Interface mutations in a minibinder against a 3-hydroxyacyl-CoA dehydrogenase C-terminal domain-containing protein

Target, from Euteleostomi: MKDVDGVISVQDIDLVMSEGLGMRYAFIGPMETIHLNAPEGLEDYLSRYREGMKRVLSSFGPVPEFSGEEAKSINQEMCDLIPSDQDHLSARRQRRDHLLMGLARLKK

Starting binder, 83 residues: HPSLLEFILAIIIVEVAFQIAIYLLAGISRDGERKALELAKNPKIVIKAADELLEKVKKIKSKRTRNIARETLLFVKEHFKQQ

Predicted structure:
Amino acid sequence: MKDVDGVISVQDIDLVMSEGLGMRYAFIGPMETIHLNAPEGLEDYLSRYREGMKRVLSSFGPVPEFSGEEAKSINQEMCDLIPSDQDHLSARRQRRDHLLMGLARLKK
Amino acid sequence: HPSLLEFILAIIIVEVAFQIAIYLLAGISRDGERKALELAKNPKIVIKAADELLEKVKKIKSKRTRNIARETLLFVKEHFKQQ
Repeated sequence: MKDVDGVISVQDIDLVMSEGLGMRYAFIGPMETIHLNAPEGLEDYLSRYREGMKRVLSSFGPVPEFSGEEAKSINQEMCDLIPSDQDHLSARRQRRDHLLMGLARLKK
Repeated sequence: HPSLLEFILAIIIVEVAFQIAIYLLAGISRDGERKALELAKNPKIVIKAADELLEKVKKIKSKRTRNIARETLLFVKEHFKQQ
């Protein structure tokens, strides 16, 4: 897979979320994660890492058009996984809703 | 001067990028959360893995993708150097 300029595929990024980071976010959000990621909480995190955070954000290019060849490539990868006709999309939505209902029951 | 909402969203974007990088370094698998937690206990291993990935990043054709990947991995290294 060569998508995202050879760094990670669309499927791989989703797997990182569904099998890893997203599971964490089912229980704590990103703000609590940051608060817990420095010895003295959020303000300590910002103090330690503000320059690095600025560099990461500044590395973003111009706002994308969300169209064109990049959109087509990402769309093709997704359609290869989940065809975009109504039957396939509806089935995936139902599966999503079923799993979310189960998770909501677990967290009660 | 950003709004409070812009400030918070900027923090969230960097946090998500950081965490995605950690999970990538830990390896993509059904056991990703456990592997990421174990990796995070070993700062020197994280830094070595990040350095190895940074070498691969140098070969990325897209300057924009190369820059984002580079800065995110450097941020990961900075975090674990302050461990």

The site was mostly helical. Binder helix 1 lay along a hydrophobic surface that included target Val16, Leu21, Met31, Ile34, Met53 and Leu57, while helix 4 followed the target from Arg48 to Gly61. Two binder loops and helix 2 reached target Asp5, Asp12, Glu19 and Arg24.

Nothing was measured in a laboratory: all structures and outcomes were computed predictions. Each design was made from the best one so far, called the parent, and compared with it. Residues belong to the binder unless assigned to the target.

1. F75W enlarged a helix 4 ring that rested against target Tyr49, Gly52, Met53 and Val56. The predicted effect on affinity was a steep decline from the parent, here the starting binder. No reliable bound structure emerged, and the mutation was dropped. The hollow over target Gly52 probably fitted a phenyl ring but not the larger indole.

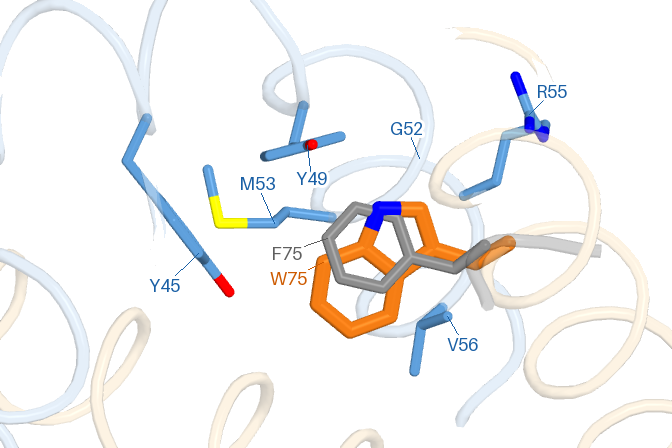
F75W beside target Tyr49, Gly52, Met53 and Val56, with the old side chain gray, the new one orange and target residues blue. Each close-up shows one of several predicted models, with close polar atoms joined by dashes; the description keeps to bonds found in a majority of the models.

2. I12V and V14A shortened helix 1 residues that touched target Pro30 and Met31, and target Met53 and Leu57, respectively; S29E and R30M altered the loop beside target Glu19. The variant showed greatly reduced predicted binding and was discarded. Its placement was uncertain. Lost hydrophobic packing or a more negative loop facing a glutamate could have been responsible.

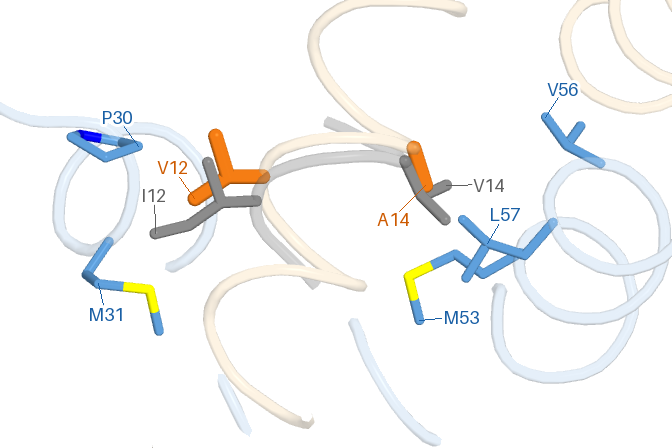
V14A and I12V with target Pro30, Met31, Met53 and Leu57.

3. E15P replaced a helix 1 glutamate lying against target Pro30, Thr33 and Ile34, and S29D changed a serine that grazed target Glu19. Next to the parent, the variant was predicted to bind far worse. It had no dependable pose and was dropped. Proline may have disrupted the helix, though repulsion between Asp29 and target Glu19 was also plausible.

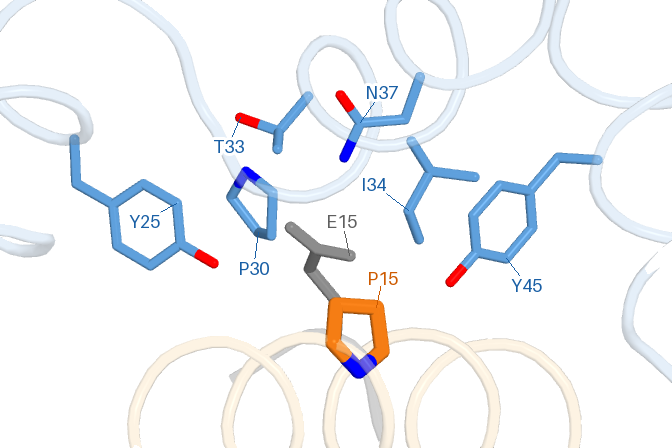
E15P with target Tyr25, Pro30, Thr33 and Ile34.

4. A17L, Y23N and L24I changed helix 1, and I60V a loop. Ala17 had no steady partner; Tyr23 touched target Val16, Gly20 and Leu21, Leu24 target Ile8 and Val16, and Ile60 target Val7. The mutations left the modelled hold on the target tighter, and this design became the parent. Leu17 reached target Phe60 and Val60 added target Asp5, while Asn23 kept only target Val16 and Ile24 only target Ile8. Elsewhere, Ile28 gained target Ile8 and Glu33 target Met23. Leucine's new hydrophobic contact may have helped, but no mutation was tested alone.

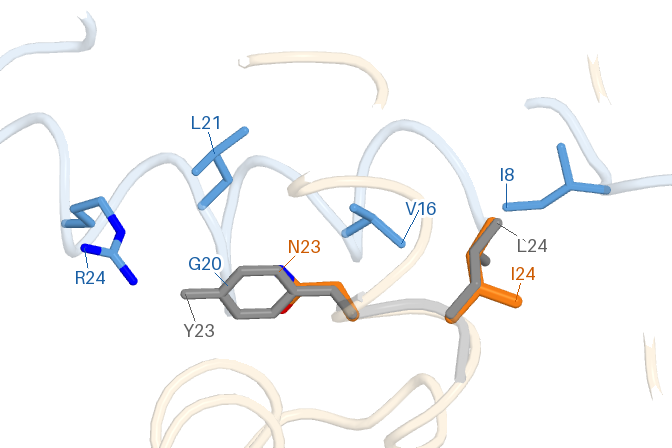
Y23N and L24I with target Ile8, Val16, Gly20 and Leu21.

5. I12Y enlarged a helix 1 residue on target Pro30 and Met31, and H79W replaced a helix 4 histidine that touched target Asn37 and hydrogen-bonded to target Tyr49. With both, the binder was expected to bind much as before, so the parent stayed. Both rings kept those neighbours, and Trp79 hydrogen-bonded to the backbone of target Asn37 instead. Gains elsewhere, such as binder Val16 meeting target Tyr25, perhaps offset Ile11 leaving target Leu46.

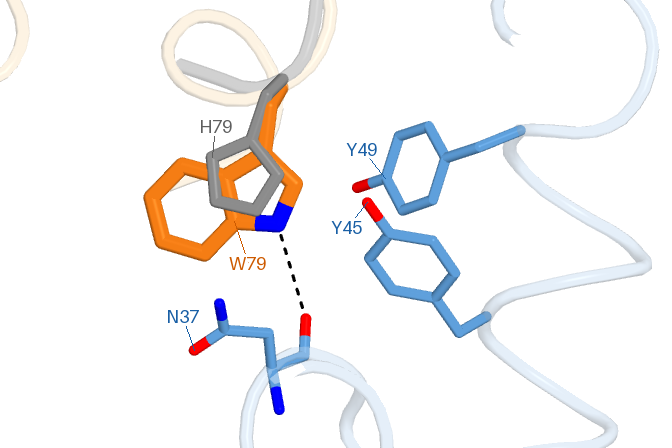
H79W with target Asn37, Tyr45 and Tyr49.

6. E15M removed the charge beside target Pro30, Thr33 and Ile34, and F75R replaced the ring on target Tyr49, Gly52, Met53 and Val56. Computed affinity fell far below the parent's, and the pair was dropped. No convincing complex was obtained. Arginine probably suited the nonpolar hollow poorly, in keeping with that position's sensitivity in design 1, although Met15 may have contributed.

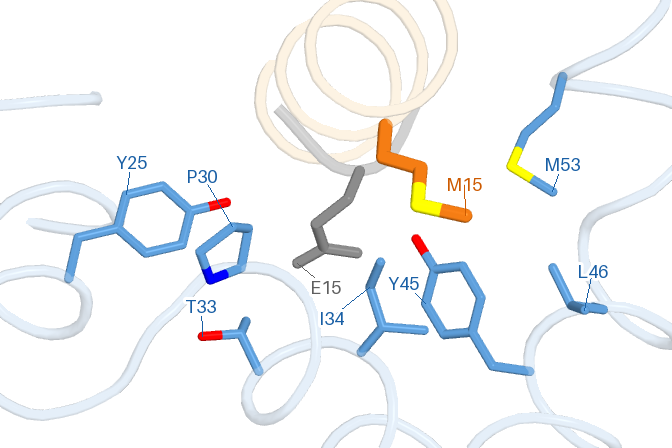
E15M with target Tyr25, Pro30, Thr33 and Ile34.

7. I28T changed a loop residue touching target Ile8, Asp12, Leu15 and Val16, and E33A removed a helix 2 salt bridge to target Arg24. The variant showed essentially unchanged predicted binding and was not adopted. Thr28 kept target Asp12 and Val16, while Ala33 retained a backbone hydrogen bond to target Glu19 and contact with target Gly20 and Met23. The salt bridge therefore seemed dispensable.

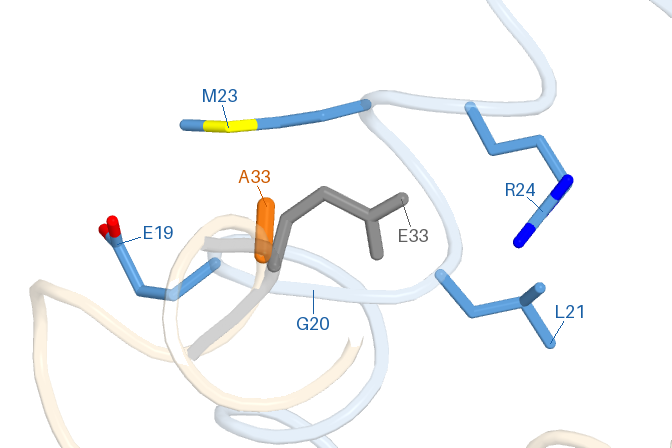
E33A with target Glu19, Gly20, Met23 and Arg24.

8. N23Q lengthened a helix 1 amide that touched target Val16. Next to the parent, the variant was predicted to bind about equally well, and Asn23 stayed. Glutamine also reached target Gly20, but that extra contact apparently added little.

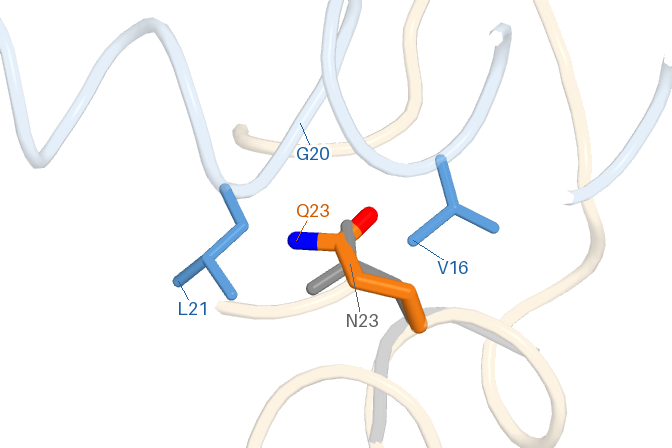
N23Q with target Val16, Gly20 and Leu21.

9. Q82N shortened a residue at the end of helix 4 that hydrogen-bonded to target Arg48 and leaned on target Tyr49. It left the modelled hold about as it was and was not kept. Asn82 lost the bond and only brushed target Tyr49. Such peripheral hydrogen bonds may be worth little because water can replace them.

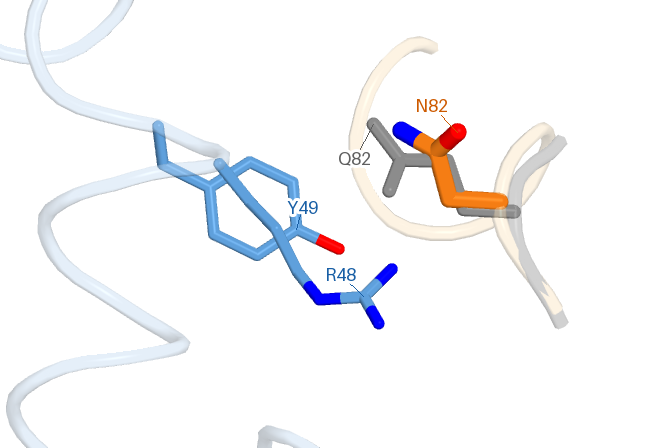
Q82N with target Arg48 and Tyr49.

10. R30L and S62T changed loop residues, and E71K and E78I helix 4. Arg30 and Glu71 formed salt bridges with target Glu19 and Arg55, respectively; Ser62 touched target Asp5, and Glu78 target Tyr49. With these mutations, the binder was expected to bind far less avidly, and the parent stood. The variant could not be placed with confidence. Removing both bridges and bringing lysine near target Arg55 offered a likely, but unisolated, cause.

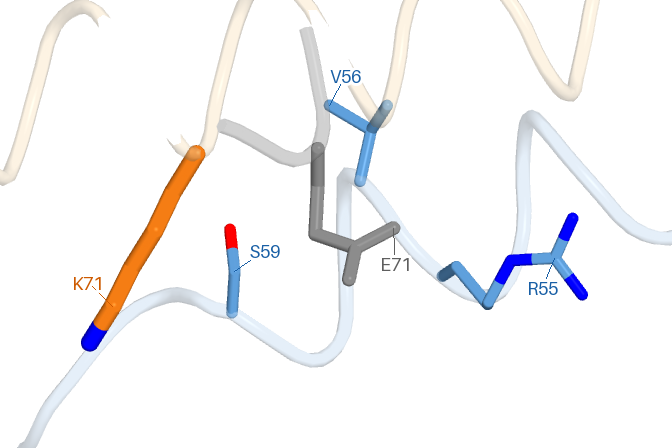
E71K, laid onto the parent's pose, with target Arg55, Val56 and Ser59.

11. E15S, S29R, E33Y and R64K came together. Glu15 lay on target Pro30, Thr33 and Ile34, Ser29 grazed target Glu19, Glu33 paired with target Arg24, and Arg64 in helix 4 touched target Pro62. The affinity prediction was a decline from the parent, and none was kept. Ser15 retained only target Ile34, Tyr33 lost the salt bridge, and Arg29 and Lys64 made marginal contact. Since design 7 had tolerated losing that bridge, reduced packing at position 15 or 64 seemed a likelier cause.

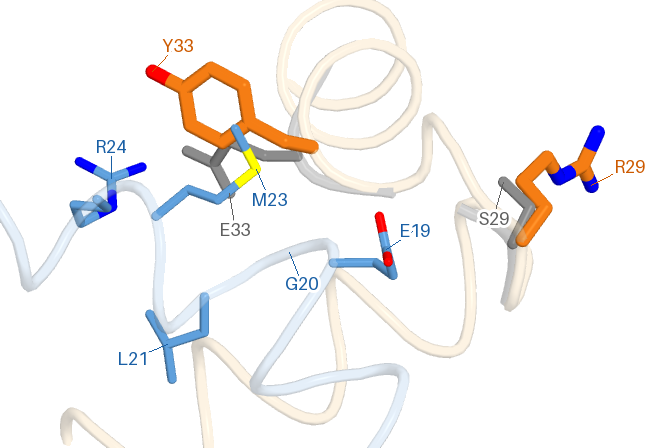
E33Y and S29R with target Glu19, Gly20, Met23 and Arg24.

12. A10E put a charge where helix 1 just reached target Leu57, and N23Y restored tyrosine beside target Val16. The variant showed reduced predicted binding and was dropped. Glu10 pressed against target Leu57 and Tyr23 regained target Gly20 and Leu21, while Glu33 lost target Gly20 and Arg24. A carboxylate against leucine may have been costly, or the tyrosine may have crowded Glu33.

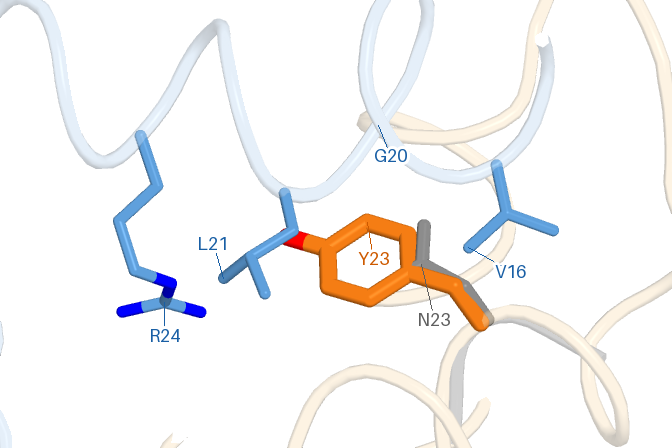
N23Y with target Val16, Gly20, Leu21 and Arg24.

13. I45K changed a helix 3 residue that had no steady contact with the target. Next to the parent, the variant was predicted to bind better, and it became the new parent. Lys45 made no steady contact either, so the contacts did not explain the gain. Lysine may simply have suited the binder's own surface better.

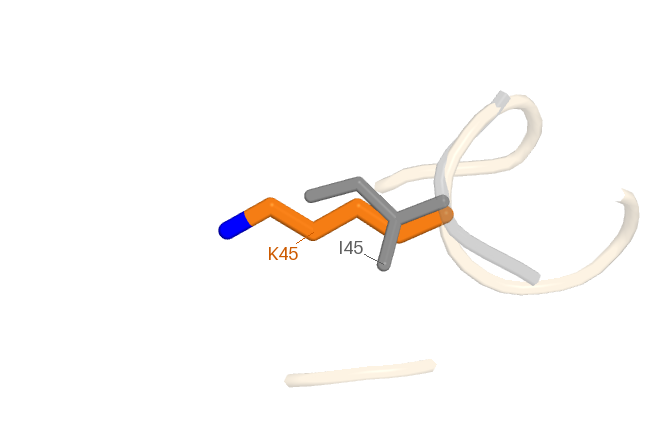
I45K, with no target residue close enough to be drawn.

14. N67R replaced a helix 4 residue resting on target Ser59, and Q82N again shortened the partner of target Arg48 and Tyr49. The pair left the computed hold much as it was, and the parent stayed. Arg67 hydrogen-bonded to the backbone of target Ser59, while Asn82 had no lasting contact. Given design 9, both mutations were probably close to neutral.

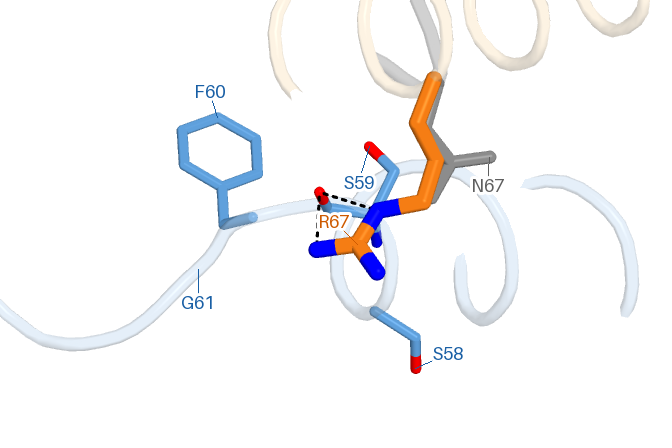
N67R with target Ser58, Ser59, Phe60 and Gly61.

15. A10F, I28F, E78W and Q83Y all introduced aromatic rings. Ala10 skimmed target Leu57, Ile28 touched target Ile8, Asp12, Leu15 and Val16, and Glu78 and, faintly, the terminal Gln83 met target Tyr49. With these, the binder was expected to bind far less avidly, and all were dropped. Phe10 and Trp78 lay against the same partners, but Phe28 lost target Leu15 and Tyr83 had no steady partner. Glu33, Asn67 and His79 also lost contacts, suggesting that the added bulk disturbed the overall fit.

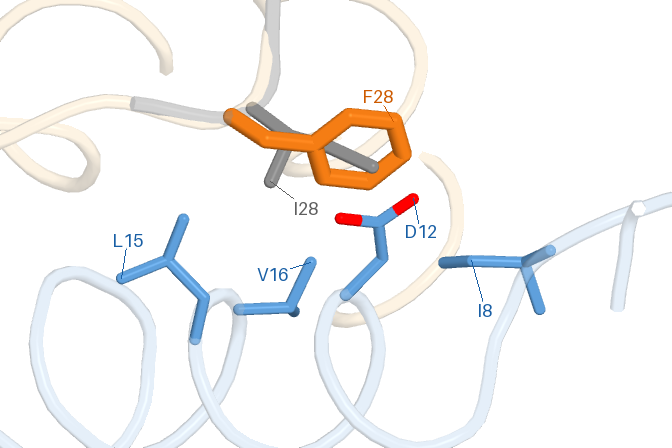
I28F with target Ile8, Asp12, Leu15 and Val16.

16. I68H replaced a helix 4 isoleucine seated on target Ser59 and Phe60. Predicted affinity declined from the parent's, so Ile68 stayed. His68 hydrogen-bonded to target Ser59 and still touched target Phe60, but Asn67 lost target Ser59. The new bond apparently did not make up for the loss of a branched, nonpolar side chain.

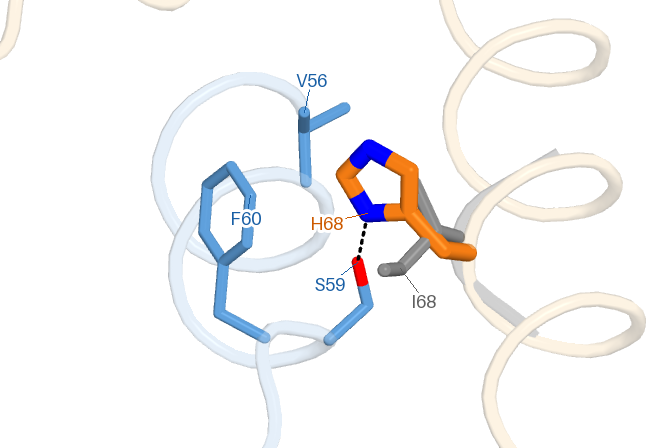
I68H with target Val56, Ser59 and Phe60.

17. F7Y, V16G, I20L and I24T all lay in helix 1. Phe7 touched target Leu46, binder Val16 grazed target Leu21 and Tyr25, Ile20 met target Val16 and Met17, and Ile24 met target Ile8. The variant showed sharply reduced predicted binding and was discarded. Leu20 added target Leu21, but Tyr7, Gly16 and Thr24 made only glancing contact, and Ile11 and Ile12 lost hydrophobic partners. Added polarity and a helix-weakening glycine may have loosened the packing together.

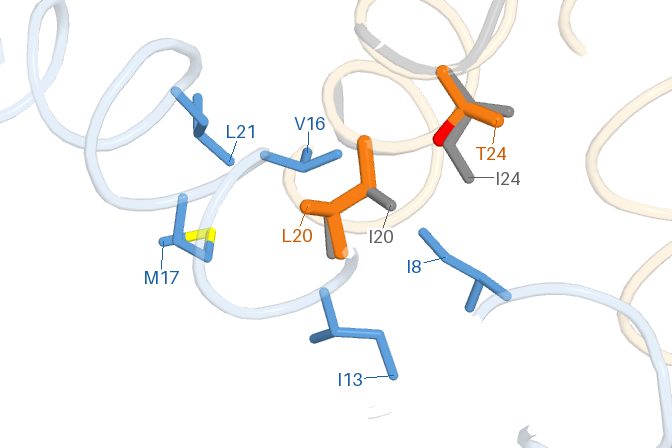
I20L and I24T with target Ile8, Val16, Met17 and Leu21.

18. N67S shortened the helix 4 residue on target Ser59. Next to the parent, the variant was modelled as binding about equally well and was not adopted. Ser67 scarcely reached target Ser59. Together with design 14, this suggested that side-chain size mattered little here.

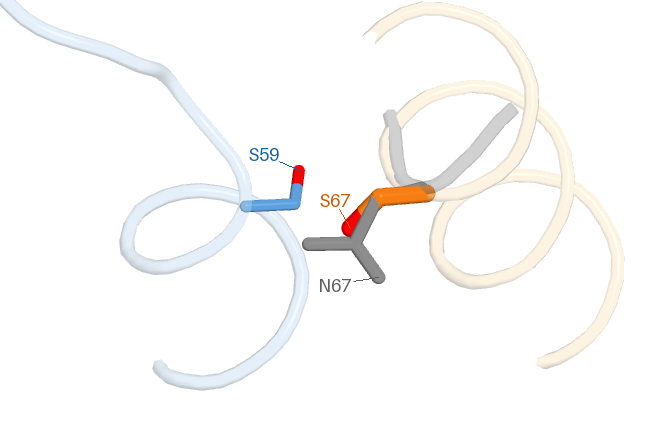
N67S with target Ser59.

19. A40R changed a helix 2 alanine with no steady partner, and H79F replaced the histidine that touched target Asn37 and hydrogen-bonded to target Tyr49. The pair left the predicted hold tighter, and both were kept. Arg40 hydrogen-bonded to target Asn37, despite lying near the like charge of target Arg24. Phe79 kept both neighbours without the hydrogen bond. Among other shifts, Glu15 gained a hydrogen bond to target Tyr25 and Ile12 lost target Met31. Either arginine's reach or the compact nonpolar ring could have supplied the gain.

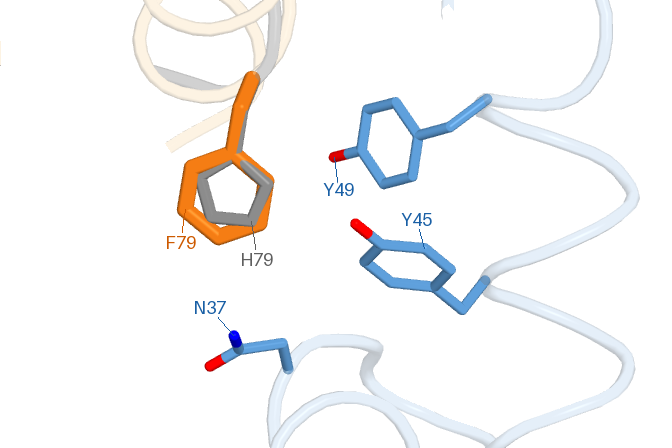
H79F with target Asn37, Tyr45 and Tyr49.

Design 19 was the best overall and was predicted to bind far better than the start. It carried A17L, Y23N, L24I, A40R, I45K, I60V and H79F.

Final sequence: HPSLLEFILAIIIVEVLFQIAINILAGISRDGERKALELRKNPKKVIKAADELLEKVKKVKSKRTRNIARETLLFVKEFFKQQ

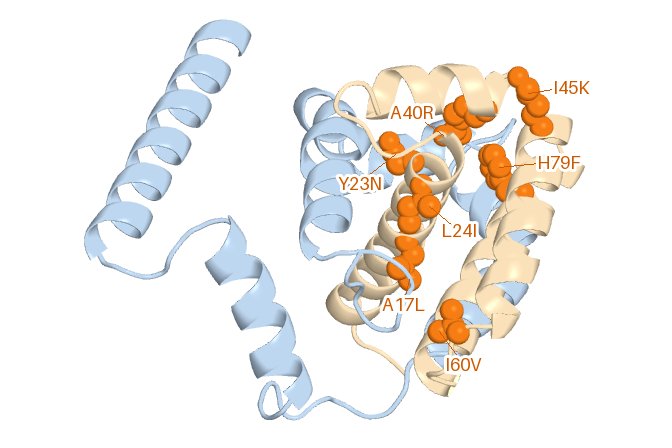
The final complex, with the target pale blue, the binder pale orange and side chains that differ from the start as orange spheres.

For this target, the predictions favored a hydrophobic face on helix 1, with Phe7, Ile11, Val14, Leu17, Ile20 and Ile24 among the residues covering the target's nonpolar surface. The clearest evidence, from single mutations, concerned helix 4: phenylalanine was preferred to tryptophan at 75, over target Gly52, and isoleucine to histidine at 68, beside target Phe60. Combined mutations gave weaker support for keeping a small residue at 10, glutamate at 15, and the complementary charges of Arg30 and Glu71 near target Glu19 and Arg55. Arg40 and Phe79 were favored as a pair around target Asn37, as was Lys45 away from the interface.

Positions 67 and 82 tolerated change, position 23 accepted either amide, and the salt bridge from Glu33 appeared optional. The predictions argued against extra bulk at 75 and, less directly, against proline or glycine within helix 1, charges on hydrophobic patches and several new aromatic rings at once.